Interviewer: The target is an HTH hxlR-type domain-containing protein from Bacteroidota, possibly one domain of it: MSTYQRKTPLKNDCAIEKALHVISGKWKPAILSTLLQHNLRLKDIQQGLPEASKRALTQQLGEMLNDGLIQKKDFDVYPKRTEYSITPLGSKLVTVFESLTEFGENL

The starting binder is a nanobody, numbered sequentially along its chain: QVQLVESGGGLVQAGGSLRLSCAASGIIFRLNIMAWYRQDPGKQRALVARITSLGRTDYDDSVKGRFTISRDNAKNTVHLQMNSLKPEDTAVYYCNAEELGIKWEYWGQGTQVTVSS

In silico complex, binder last:
Amino acid sequence: MSTYQRKTPLKNDCAIEKALHVISGKWKPAILSTLLQHNLRLKDIQQGLPEASKRALTQQLGEMLNDGLIQKKDFDVYPKRTEYSITPLGSKLVTVFESLTEFGENL
Amino acid sequence: QVQLVESGGGLVQAGGSLRLSCAASGIIFRLNIMAWYRQDPGKQRALVARITSLGRTDYDDSVKGRFTISRDNAKNTVHLQMNSLKPEDTAVYYCNAEELGIKWEYWGQGTQVTVSS
């Protein structure tokens, strides 16, 4: 098994590379694809991705929050309820994911 | 709110044809795999046919060559053309949508297909 390491850092000002940067992550495509269709509670994400650790999910959700793709709402109820939704910026990913799906189906 | 509404079921004589339709709302249709399942009395639902957003199809062996699944992404509909129907095709037929990404799926209420000998 060979490994590849990029010798030249990716340029941060390239629009394609910026887009790939914010949607890349083991769980991000799955979470974003679903959030384009409906809101998700943290427990829904955990139940739907049982192979993902809570720590990995929380980290990737935090990254998507920081990148402005999703938003978080904490409800003042017991037990505590946290819900994620797509932002207006994140909603622009609909056509991106449709194209990625089409490309992926040809692989 | 997701809704899958089936139509086109009914009673037909063996050798006949039926066309089932499923209208989907509340989903991003091209981000879902669509399928038809059927359920015999006392049994679990079994896959009949599925179709991806690009139109790749997969069929249960018992219906290959007789049934054709198709989808219209512009109208958010999926269809099952059922030809050369046999009494063993008698079942409740369900429309199913499976989201790409997190494995969420949705079901219609079902439509009865009855094939008389």

Where do they meet?

Designer: On a mostly helical surface of the target. One part includes A30, S33, T34, L36 and Q37, loop residues H38, L40 and L49, and nearby D44, I45 and G48. The other runs from V94 and F97 through T101 to N106, and includes the acidic E98, E102 and E105. None of these binders has been made or tested, so structures and outcomes alike are computed. Each mutant is compared with the reference, the best design so far.

Interviewer: In CDR2, does L54I help or hurt?

Designer: It is predicted to help, and this mutant becomes the reference. Isoleucine lies against the target's E102 and E105, as leucine does, and the binder's T52 gains contact with E105. Backbone hydrogen bonds are lost from position 54 to E105 and from the binder's I28 to the target's Q37. Branching nearer the backbone may fit better here, though the contacts don't fully explain the gain.

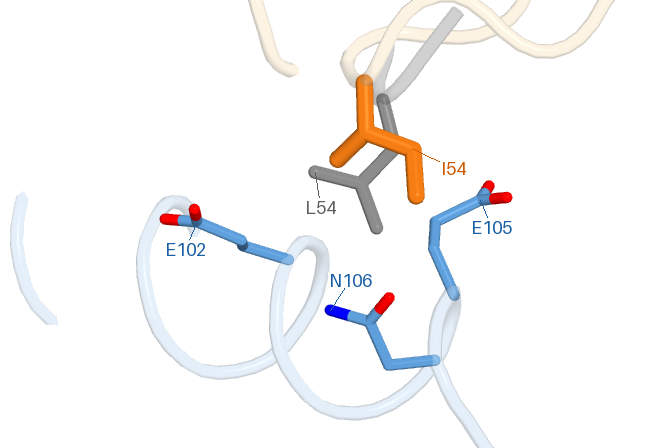
L54I beside the target's E102, E105 and N106, with the old side chain gray, the new one orange and target residues blue. Only one of the repeated predictions is pictured each time, with dashes for its possible hydrogen bonds; the text counts only contacts that most of the models share.

Interviewer: Is L100I, in CDR3, likely to strengthen binding?

Designer: No, it is predicted to be neutral, so the reference stays. Leucine rests on the target's T101 and makes a backbone hydrogen bond to S33, while isoleucine only grazes T101 and E105. Those leucine contacts apparently contribute little.

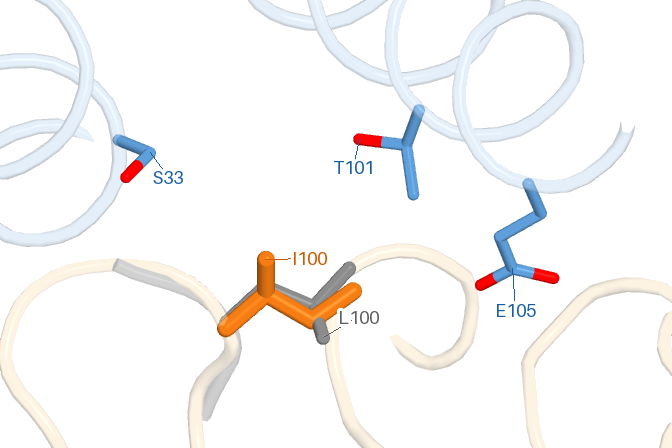
L100I with the target's S33, T101 and E105.

Interviewer: Could I28L, in CDR1, weaken the interaction?

Designer: Unlikely; predicted binding stays similar, and we keep isoleucine. Leucine still meets the target's L36 and Q37 but loses V94. This partly hydrophobic patch seems to accept either shape.

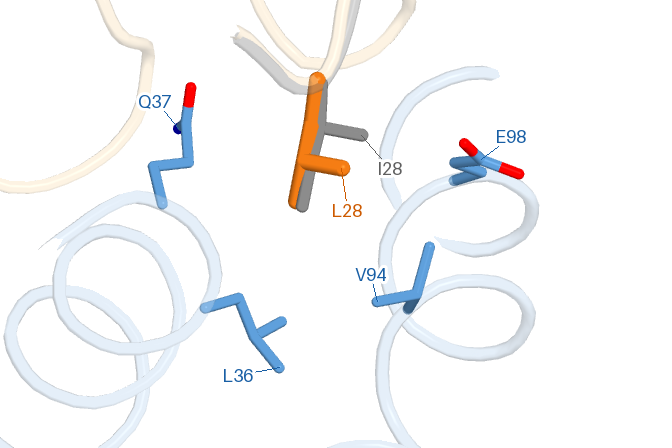
I28L with the target's L36, Q37, V94 and E98.

Interviewer: Say we engineered R56K into CDR2. Gain, loss, or no real change?

Designer: No real change is expected, so arginine stays. Both long, positive side chains can donate a hydrogen bond, and both make one to the backbone of the target's E105.

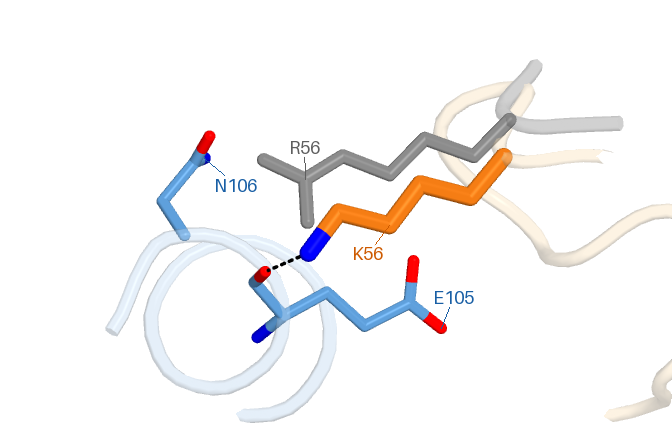
R56K near the target's E105 and N106.

Interviewer: Does E99D, in CDR3, help or hurt?

Designer: It helps in the prediction, and joins L54I in the reference. Glutamate lies against the target's Q37 and hydrogen-bonds to H38. Aspartate, one carbon shorter, instead touches and hydrogen-bonds to T34. The binder's I28 recovers its backbone bond to Q37, I102 trades the target's I45 for L40, and T52 loses its close fit against E105. I infer that the shorter acid lets the loop settle better around T34.

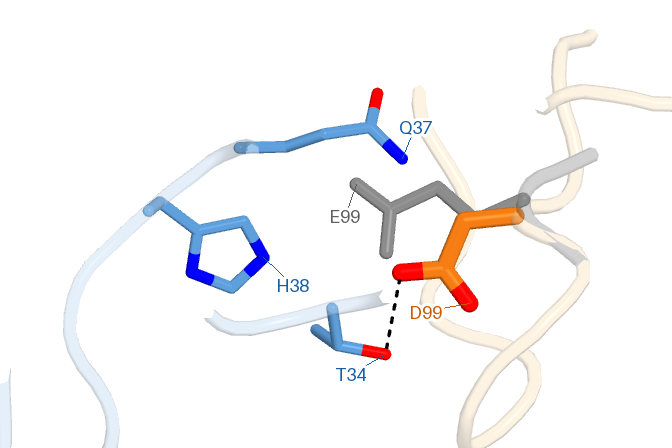
E99D with the target's T34, Q37 and H38.

Interviewer: Is L100E likely to strengthen binding?

Designer: No, the modelled effect is neutral, and leucine stays. Glutamate gives up the contact with the target's T101 and puts a negative charge near E105, while the binder's Y106 loses its hydrogen bond to the target's H38. That sounds costly, but as with isoleucine, position 100 seems forgiving.

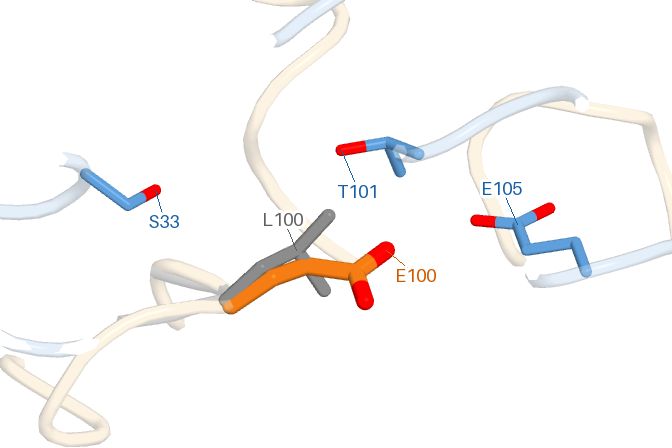
L100E with the target's S33, T101 and E105.

Interviewer: Could S53R, in CDR2, weaken the interaction?

Designer: Yes, it is predicted to weaken it greatly, so we keep serine, which hydrogen-bonds to the target's E105. Arginine forms a salt bridge there and also touches T101. But the binder's T52 and I54 lose their hydrogen bonds to E105, and I54 leaves the target's E102. The bulky side chain probably disrupts a network worth more than the salt bridge.

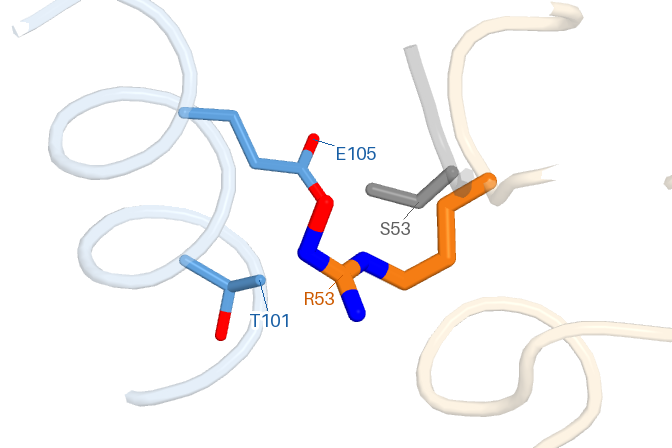
S53R with the target's T101 and E105.

Interviewer: Say we put L31F into CDR1. Gain, loss, or no real change?

Designer: A large predicted loss, so leucine stays. It sits against the target's F97 and E98. Phenylalanine keeps both and adds L36 and Q37, and the binder's K103 gains a backbone bond with the target's G48. However, the binder's R30 loses its salt bridge to E102, and L100 leaves T101. The ring may be too large to fit without shifting its neighbors.

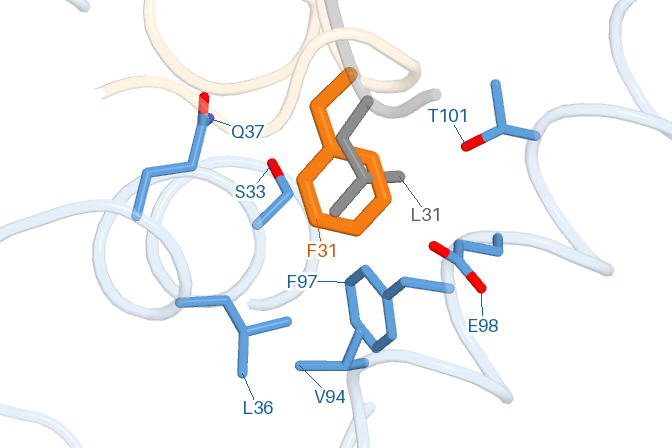
L31F among the target's S33, L36, Q37, V94, F97, E98 and T101.

Interviewer: Does I27L, also in CDR1, help or hurt?

Designer: Neither, by prediction, and the reference is unchanged. Both residues only brush the target's Q37, so exchanging these similar hydrophobic side chains alters little.

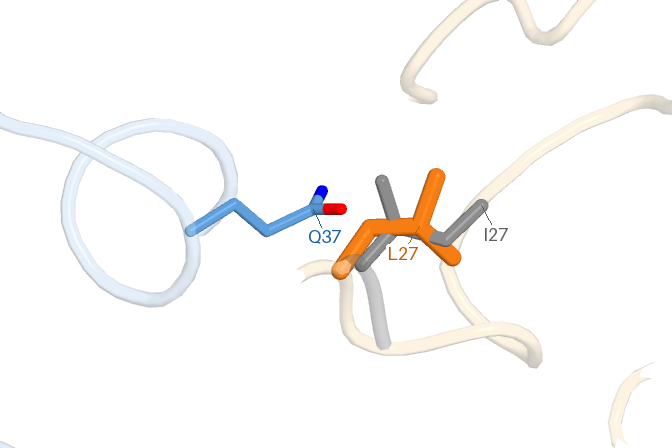
I27L near the target's Q37.

Interviewer: Is G101T, in CDR3, likely to strengthen binding?

Designer: No, it is expected to weaken it severely, so glycine stays. Glycine skims the target's A30, S33 and T34. Threonine presses against A30 and hydrogen-bonds to S33, and the binder's D99 gains a bond to Q37. Yet D99 no longer nestles against T34, and the binder's I102 loses both its backbone bond to T34 and its contact with L40. The loop probably needs glycine's small size or flexibility to lie close.

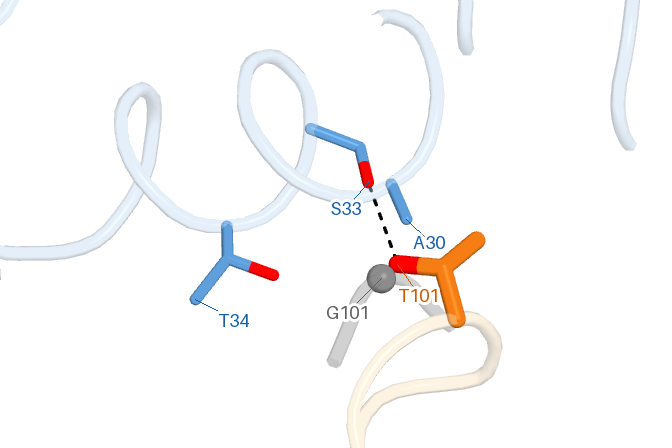
G101T with the target's A30, S33 and T34.

Interviewer: Could I54R weaken the interaction?

Designer: Yes, the prediction is weaker, and we keep isoleucine. In the current reference it touches the target's E102 and E105, with a backbone bond to E105. Arginine touches E105 and bonds to its backbone, but forms no salt bridge. Elsewhere the binder's R30 loses its salt bridge to E102, L31 leaves E98, and T52 loses its bond to E105. Compact shape seems to matter more here than opposite charge.

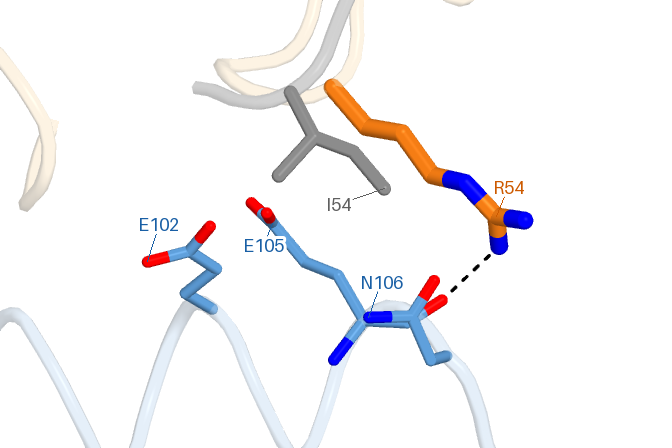
I54R beside the target's E102, E105 and N106.

Interviewer: Say we engineered N32R into CDR1. Gain, loss, or no real change?

Designer: A large loss is predicted, so asparagine stays. Both residues hydrogen-bond to the target's Q37, and arginine also lies against it. The binder's G26 and K103 even gain backbone bonds, to the target's Q37 and G48 respectively. The contacts don't explain this result; arginine's bulk or charge may be responsible.

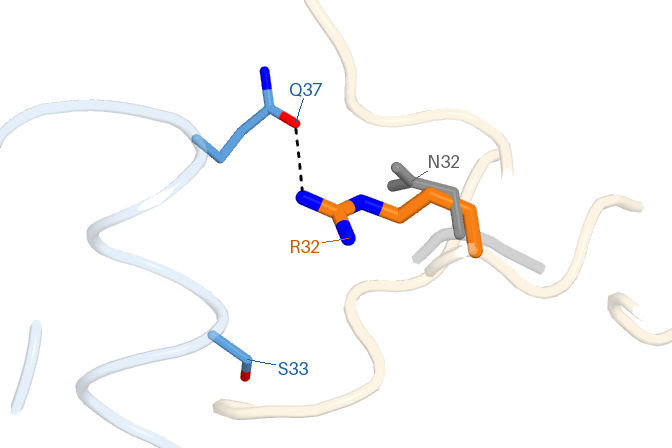
N32R with the target's S33 and Q37.

Interviewer: Does D99N help or hurt?

Designer: It hurts predicted binding, so aspartate stays. Asparagine keeps the contact and hydrogen bond with the target's T34, and the binder's K103 gains contact and a backbone bond with G48. Since the two residues are almost the same size, the negative charge may matter, though the contacts don't show how.

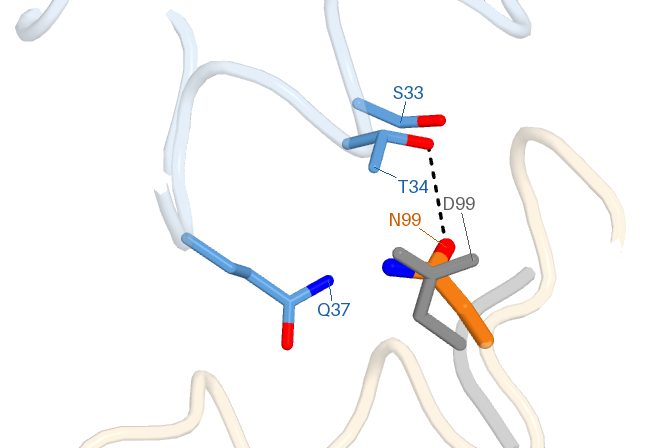
D99N with the target's S33, T34 and Q37.

Interviewer: Is R30K, in CDR1, likely to strengthen binding?

Designer: No, it comes out neutral in the prediction, and arginine stays. Lysine still lies along the target's E98 but lacks the salt bridge to E102. That bridge seems dispensable, so its loss alone probably doesn't explain the declines with L31F and I54R.

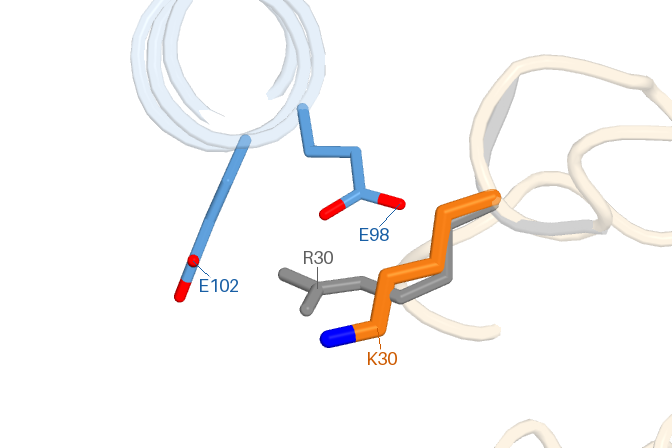
R30K with the target's E98 and E102.

Interviewer: Could D99Q weaken the interaction?

Designer: Yes, it is predicted to, and we keep aspartate. Glutamine still touches the target's T34, but its hydrogen bond goes to Q37 instead. The binder's I102 moves from the target's L40 back to I45. Glutamate is longer, asparagine is neutral and glutamine is both, so I infer that short reach and negative charge work best together.

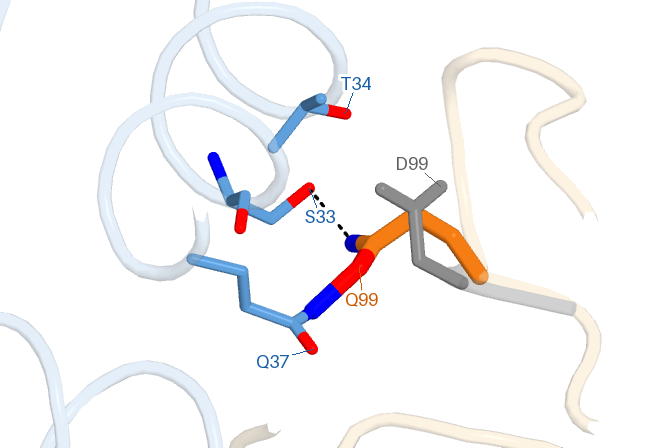
D99Q with the target's S33, T34 and Q37.

Interviewer: Say we introduced L31R. Gain, loss, or no real change?

Designer: A large predicted loss, so leucine stays. The mutant cannot be placed reliably on the target, so I can't describe new contacts. Leucine lies against the target's F97 and E98, and a long, charged side chain may suit that spot poorly. Taken with phenylalanine, this suggests a space sized for a medium aliphatic residue.

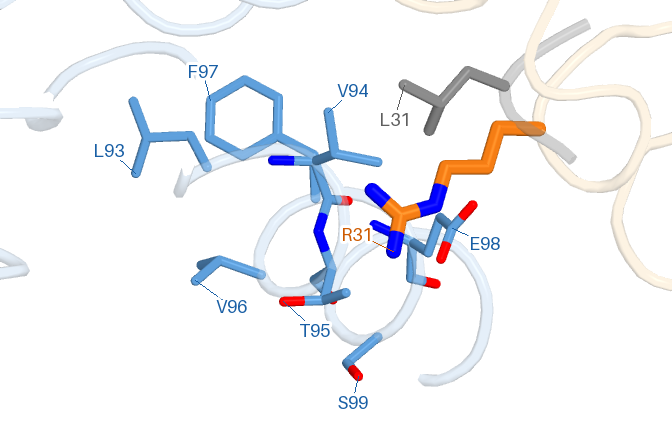
L31R, laid onto the earlier design's pose, beside the target's L93 through S99.

Interviewer: Does I27R help or hurt?

Designer: It is predicted to hurt badly, and isoleucine stays. Where isoleucine brushes the target's Q37, arginine makes glancing contact with L35, L36, Q37 and I86. The binder's D99 gains a bond to Q37, but I28 and I54 lose their backbone bonds to Q37 and E105, and R30 loses its salt bridge. Since leucine is tolerated, arginine's length or charge may be shifting the whole pose.

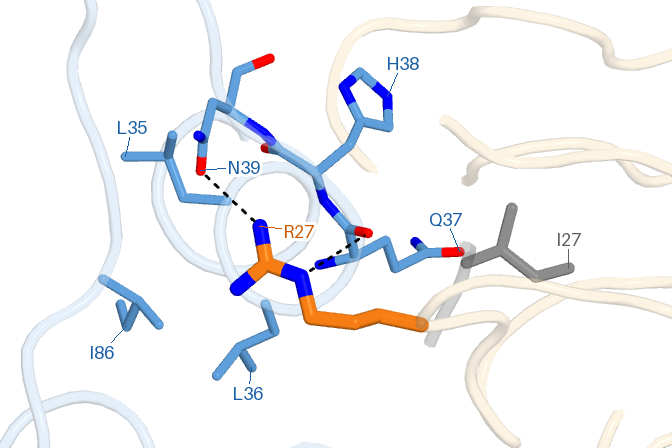
I27R, with the old binder laid onto the new pose, near the target's L35, L36, Q37, H38, N39 and I86.

Interviewer: Is I102W, in CDR3, likely to strengthen binding?

Designer: No, predicted binding is much weaker, so isoleucine stays. It fills a largely hydrophobic pocket formed by the target's A30, T34, L40, G48 and L49. Tryptophan also reaches I31 and I45, but loses the backbone bond to T34. The binder's D99 loses its close fit against T34 too, while gaining a bond to Q37. As with G101T, extra bulk probably lifts the loop.

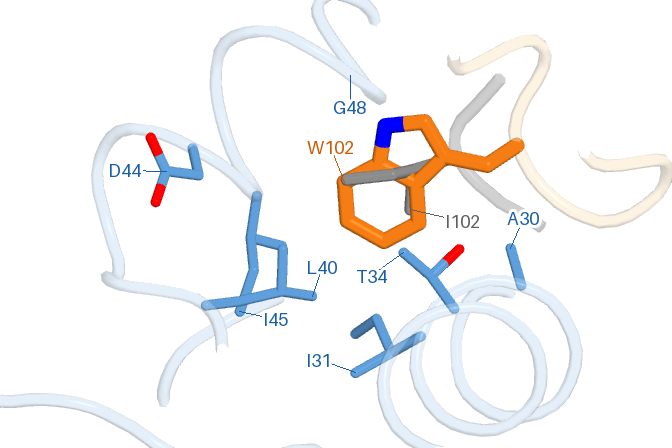
I102W among the target's A30, I31, T34, L40, D44, I45 and G48.

Interviewer: Which design comes out best overall?

Designer: The one carrying L54I and E99D, which has a confidently modelled interface and is predicted to bind far better than the start: QVQLVESGGGLVQAGGSLRLSCAASGIIFRLNIMAWYRQDPGKQRALVARITSIGRTDYDDSVKGRFTISRDNAKNTVHLQMNSLKPEDTAVYYCNAEDLGIKWEYWGQGTQVTVSS

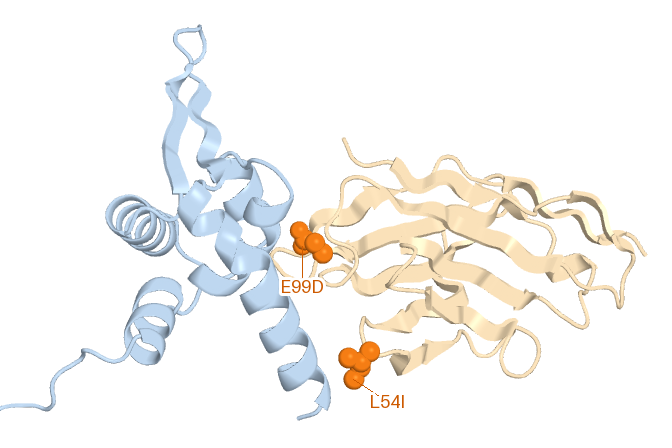
The final complex, with the target pale blue, the binder pale orange and the side chains that differ from the start as orange spheres.

Interviewer: So what does this target want from a binder?

Designer: The predictions favor a close fit around the target's T34, with a short acid at binder position 99, glycine at 101 and isoleucine at 102. Beside them, the binder's W104 and Y106 meet the target's H38, though neither is varied here. In CDR1 they favor leucine at 31 against the target's F97, asparagine at 32 bonding to Q37, and isoleucine or leucine at 27 and 28. Around the target's E105, they favor the binder's small hydroxyl-bearing T52 and S53, followed by isoleucine at 54.

Binder positions 30 and 56 accept lysine or arginine, and 100 tolerates both replacements tried. The predictions argue against large rings at 31 and 102, threonine at 101, longer or neutral residues at 99, and arginine at 27, 31, 32, 53 or 54, despite the acidic patch on the target. An added contact seems worth little if it unsettles the ones around it.